Student: The target is a winged helix-turn-helix transcriptional regulator from Actinomycetes.

Target sequence: MRVWQCEHVHPAAPSTYDDAAELLKALAHPLRLLLIHELADGPRCVHELVTTSGAAQPLVSQHLKVLRGARVVTSRRRAREVVYALADEHVIHIAADAVRHSQEEHP

Starting minibinder: PSAAERERRVKIAVKAILDEGEKTGNEEEAADRAKKLYKRNILGLDDDDEEANSASADQAYHDFILDLD

Predicted complex (target, then binder):
Amino acid sequence: MRVWQCEHVHPAAPSTYDDAAELLKALAHPLRLLLIHELADGPRCVHELVTTSGAAQPLVSQHLKVLRGARVVTSRRRAREVVYALADEHVIHIAADAVRHSQEEHP
Amino acid sequence: PSAAERERRVKIAVKAILDEGEKTGNEEEAADRAKKLYKRNILGLDDDDEEANSASADQAYHDFILDLD
């Protein structure tokens, strides 16, 4: 006789909130939110991100490293440049909602 | 010192500069200093060198930043 243990959805480990907190930390910077916004319409190379953000190239590179380490963006080398894209559309919604909330006027 | 040891020392210095900039709110100045340190010590380019502002130097620094631990 075969007894099935309940198939269970693994309960959220305490580390699940750690992962979410690390994601939120990665978004918690004005330039990183701007870069996510710039990438929402499609992949961009580093020079395009520098131009549209108005930030200096070394600062853009520093913050792209943070976003890539948090898996918010992916990168791919194309010829002589690195092209960035958002890894996940859910991050767009999280970032956009945060910006939108911050811009709400008092009723 | 070997090229690998020089790179290791520059990585440590760049990380310290960038961390200090974040803590003090001087991120743009710190990023500029870190890139200049990299260009002088790894690429052998002085601040006045035209190649220091080239697309090639920018890409080399971008790749270096991605490898920071």

Tutor: Every structure and binding effect here is a computer prediction, not a measurement.

Student: What do the binder mutations K35A and L66I do?

Tutor: Computed binding goes up sharply. In helix 2, Ala35 stays against target Pro58 but gives up the lysine's hydrogen bond to target Gln57. In helix 3, Ile66 keeps the leucine's contacts with target Lys65 and Arg68 and also reaches Leu64. Its different branching may fit that patch better, though either mutation could be responsible. This design becomes the template.

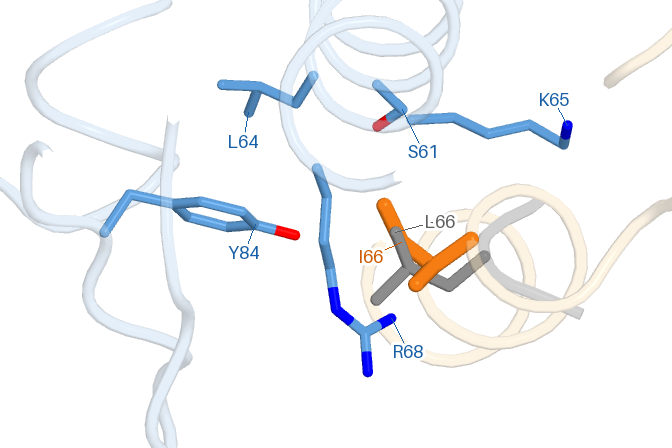
L66I near target Leu64, Lys65 and Arg68, with the old side chain gray, the new one orange and target residues blue. Dashes in these pictures mark polar contacts in a single prediction; a bond that most other predictions lack is treated as absent in the text.

Student: What about I66A on that template?

Tutor: It sends computed binding far down. Ala66 makes a backbone hydrogen bond to target Arg68 but loses the packing against Leu64, Lys65 and Arg68. A methyl group seems too small to cover the leucine and the long hydrocarbon stems of those charged residues. Ile66 stays.

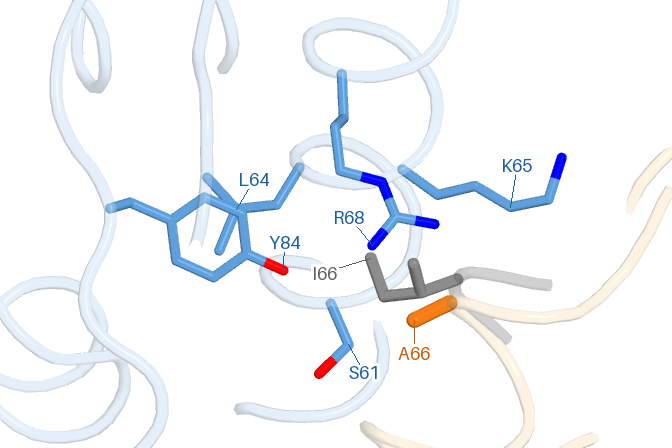
I66A beside target Leu64, Lys65 and Arg68.

Student: And D63K?

Tutor: Computed binding is about unchanged. In helix 3, Asp63's salt bridge with target Arg77 gives way to neighboring positive charges. Meanwhile, binder Gln59 gains a hydrogen bond to the backbone of target Arg80, and binder Leu68 stops resting against target Lys65. The salt bridge appears dispensable here, but the template keeps Asp63.

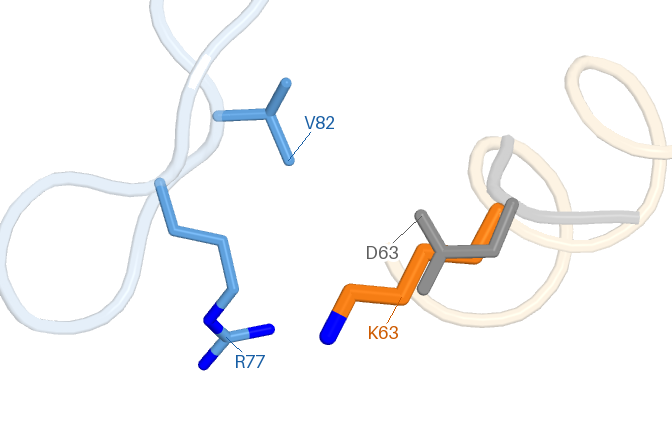
D63K with target Arg77 and Val82.

Student: How do Y61N and I65S fare together?

Tutor: Computed binding drops steeply, and neither is kept. In the template's helix 3, Tyr61 lies against target Pro58 and Ile65 against target Ser61. Smaller, polar side chains probably sacrifice that packing, but this design cannot be placed reliably on the target, so its contacts are unknown.

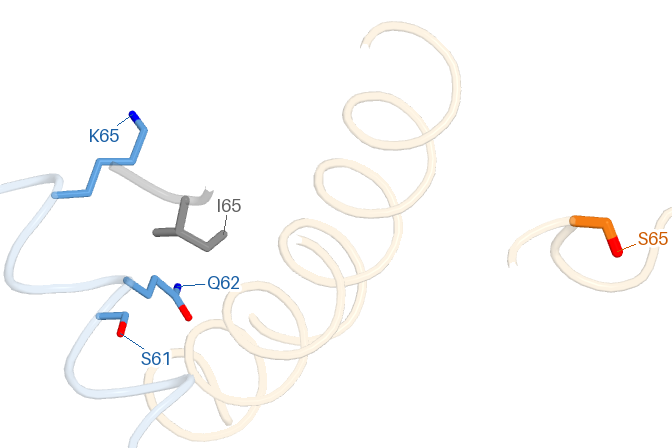
I65S laid onto the template's pose, near target Ser61, Gln62 and Lys65.

Student: What happens with D63Q, I66E and D69W?

Tutor: Computed binding goes down a long way, leaving the template as it is. The mutations remove Asp63's charge opposite target Arg77, put a carboxylate where Ile66 meets target Leu64, and add bulk at the binder's tail, which only grazes target Lys65. Losing Ile66 is a plausible cause, but there is no trustworthy pose to confirm it.

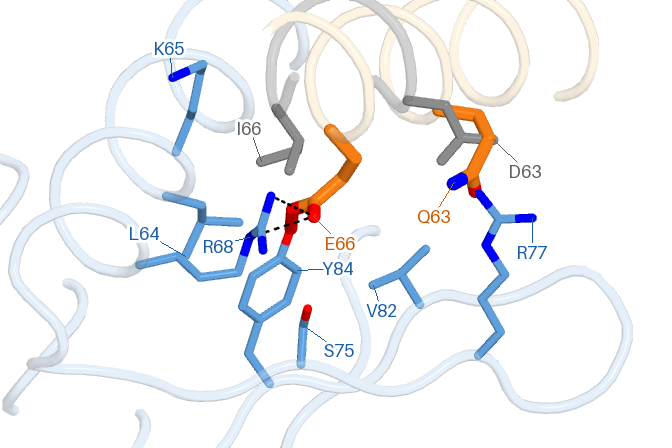
I66E and D63Q with target Leu64, Lys65, Arg68 and Arg77.

Student: And Q59M alone?

Tutor: Computed binding goes up, and Met59 joins the template. Both side chains, on helix 3, only brush target Val46 or its surroundings at Gln57, Arg77, Arg80 and Val82: methionine adds Val46 and loses the glutamine's touch on Glu81. A flexible, nonpolar chain may suit the valines better, although such light contacts explain little.

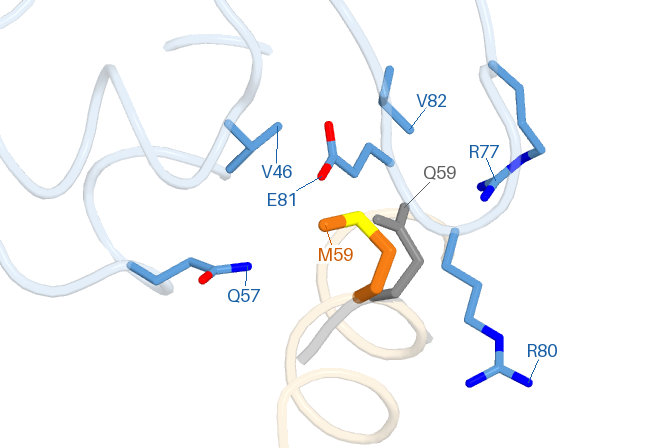
Q59M among target Val46, Gln57, Arg77, Arg80 and Val82.

Student: What comes of E27Y with D58E?

Tutor: A large fall in computed binding, so both are discarded. The template's Glu27, in helix 2, hydrogen-bonds to target His29, while its Asp58, in helix 3, sits against target Gln57. A bulky ring or a longer acid might disturb these contacts, but the new arrangement is too uncertain to tell.

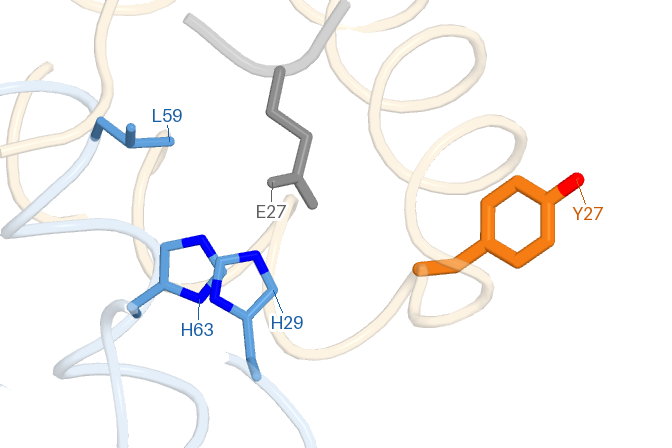
E27Y laid onto the template's pose, near target His29, Leu59 and His63.

Student: How about M59F, H62D and I66A?

Tutor: Computed binding goes down heavily. Phe59 settles against target Arg77, Arg80, Glu81 and Val82. Asp62, also in helix 3, keeps a hydrogen bond to target Ser61 and adds one to Gln57, but loses the histidine's packing and hydrogen bond with target Tyr84. Ala66 again trades packing for a backbone bond, and binder Leu68 loses its backbone bond to target Lys65. I66A is already costly alone, so the other two cannot be judged. None is kept.

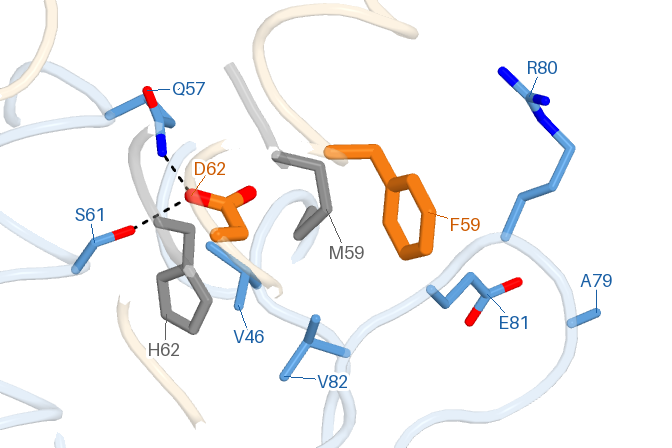
H62D and M59F with target Val46, Gln57, Ser61, Arg80 and Val82.

Student: What do A31L and I66F give?

Tutor: Much lower computed binding, with no dependable pose. The template's Ala31, in helix 2, nestles against target Pro58 and Leu59, and its Ile66 against target Lys65 and Arg68. Larger side chains may crowd either site. The template stands.

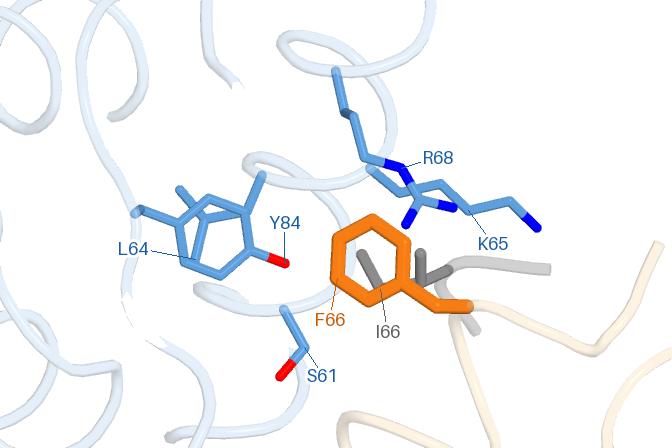
I66F near target Leu64, Lys65 and Arg68.

Student: And A31M with I66A?

Tutor: Computed binding again falls far, and the pair is dropped. The binder's position is unresolved. Met31 might be too long beside target Pro58 and Leu59, but losing Ile66's packing could account for the result by itself.

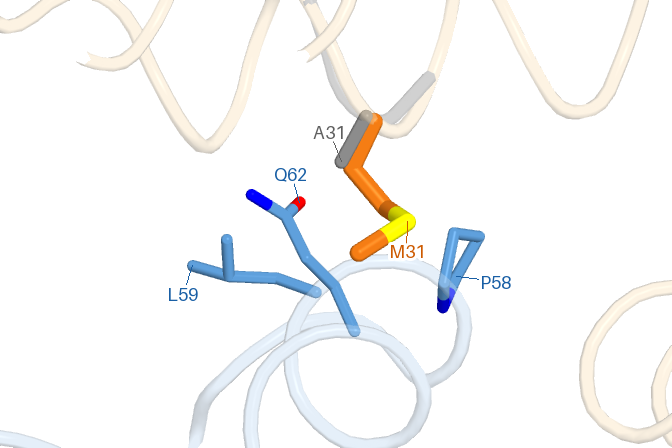
A31M laid onto the template's pose, beside target Pro58, Leu59 and Gln62.

Student: What does I65F do?

Tutor: Computed binding goes down. Phe65 keeps the isoleucine's contacts with target Ser61 and Lys65 and adds Gln62, which binder Leu18 no longer touches. New hydrogen bonds link binder Glu27 to target His63 and, through the backbone, binder Ile66 to target Lys65 and Arg68. The ring may shift the fit, but the contacts don't clearly explain the loss. Ile65 stays.

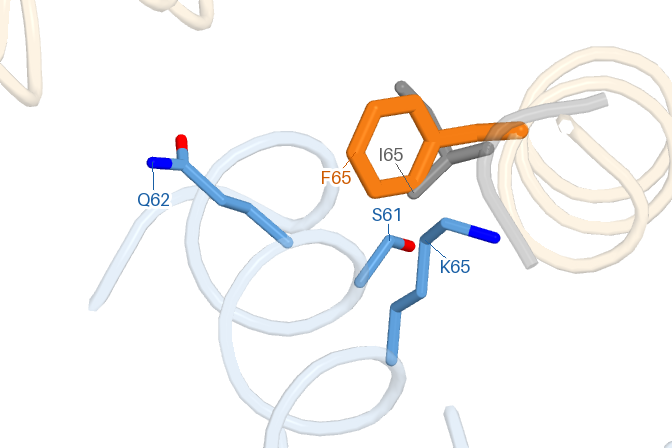
I65F with target Ser61, Gln62 and Lys65.

Student: What about E27R, D63K and D69G?

Tutor: They bring computed binding down sharply and are not retained. Three binder acids disappear, opposite target His29, Arg77 and Lys65 respectively, and no clear pose emerges. Since D63K alone changes little, suspicion falls on the other mutations or on the combined shift toward positive charge against a basic surface.

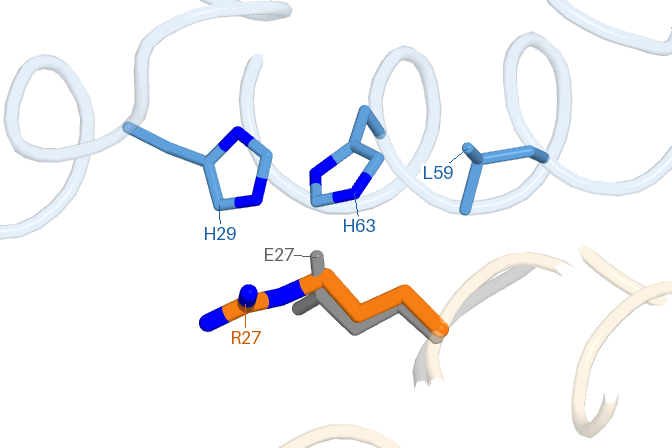
E27R laid onto the template's pose, near target His29, Leu59 and His63.

Student: And L18Q?

Tutor: Computed binding holds roughly level. From helix 1, Gln18 touches target Gln62 as leucine does, suggesting that this contact needn't be hydrophobic. Binder Glu28 gains a hydrogen bond to the backbone of target Ala56, while binder Ile66 loses contact with target Arg68. The template keeps Leu18.

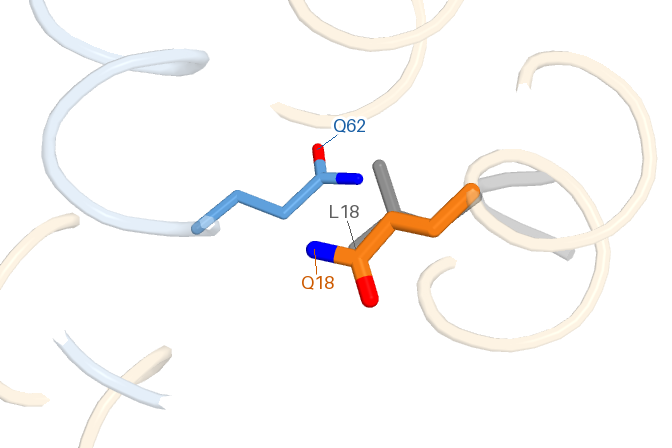
L18Q beside target Gln62.

Student: How does the design with D32N, N53D and S56E do?

Tutor: Its computed binding goes up, making it the template. None of the original residues contacts the target steadily. Now Asn32, in helix 2, grazes target Ala56 and Pro58, and Glu56, in helix 3, grazes target Arg80, while Asp53 in the binder's loop still has no steady partner. Binder Glu28 also comes to lie against target Ala56 and hydrogen-bonds to its backbone. That contact, or the acid near Arg80, may help, but no single mutation can be credited.

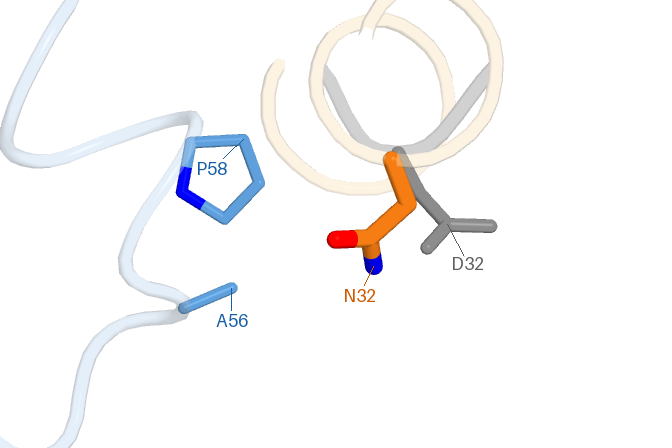
D32N near target Ala56 and Pro58.

Student: What follows from E28M and Y61F?

Tutor: Computed binding goes down a great deal. In helix 2, Met28 keeps contact with target Ala56 and Leu59 and adds Ala55, but loses the glutamate's hydrogen bond to the Ala56 backbone. Phe61 still meets target Pro58, while binder Ile65 slips off target Lys65. Either the lost bond or the missing tyrosine hydroxyl could matter. Neither mutation carries forward.

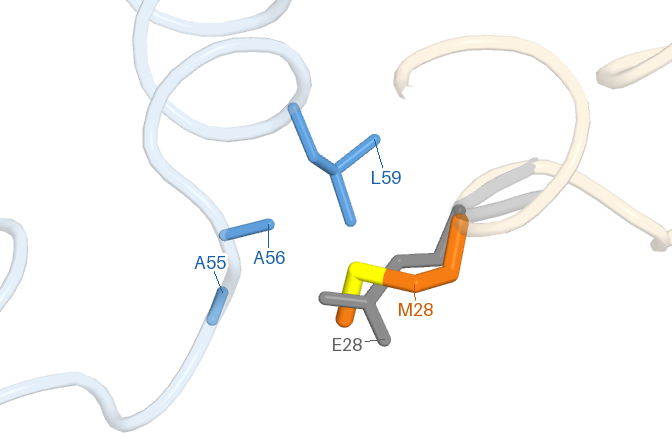
E28M with target Ala55, Ala56 and Leu59.

Student: And Y61F with H62N and I66A?

Tutor: Computed binding falls steeply, so the template is unchanged. This design removes the hydroxyl from the ring on target Pro58, replaces the histidine that bonds to target Ser61 and Tyr84, and trims Ile66. Its placement is uncertain, and I66A again obscures the others' effects.

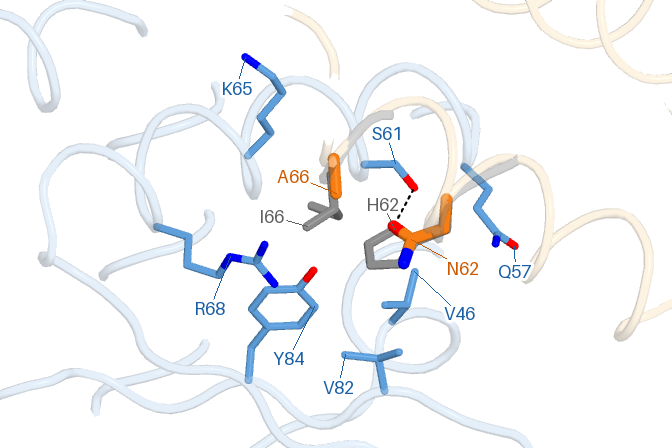
H62N and I66A with target Val46, Ser61, Lys65, Arg68 and Tyr84.

Student: What does I65L do?

Tutor: Computed binding stays about the same. Leu65 keeps the contact with target Ser61, adds Gln62, and swaps packing against Lys65 for a backbone hydrogen bond. A similarly sized aliphatic chain seems acceptable here, though Ile65 remains in the template.

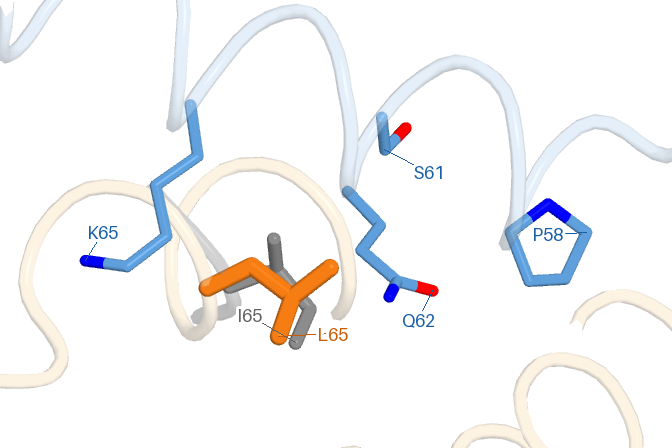
I65L among target Pro58, Ser61, Gln62 and Lys65.

Student: Which design is best overall?

Tutor: The one carrying D32N, K35A, N53D, S56E, Q59M and L66I. Its computed binding is far above the starting design's, and its interface is predicted with confidence.

Final sequence: PSAAERERRVKIAVKAILDEGEKTGNEEEAANRAAKLYKRNILGLDDDDEEADSAEADMAYHDFIIDLD

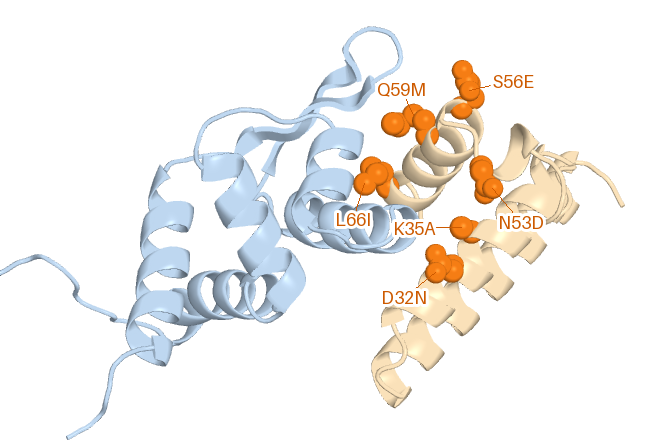
The final complex, with the target pale blue, the binder pale orange and side chains that differ from the start as orange spheres.

Student: So what does this target want from a binder?

Tutor: The predictions favor medium-sized nonpolar side chains along binder helix 3: Ile66 against target Leu64, Lys65 and Arg68, isoleucine or leucine at 65 against target Ser61, and Met59 beside target Val46 and Val82. Single mutations support each of these.

With less certainty, since they change only in combinations, the predictions favor binder Ala31, Ala35 and Tyr61 around target Pro58. The same goes for the hydrogen bonds from binder His62 to target Ser61 and Tyr84, from Glu27 to target His29, and from Glu28 to the backbone of target Ala56. Binder positions 18 and 63 each tolerate the one substitution tried alone.

They argue against alanine at binder position 66 and phenylalanine at 65. More tentatively, they discourage bulk at 31, a ring or charge at 66, small polar residues at 61 and 65, and removing several acids that face this basic surface.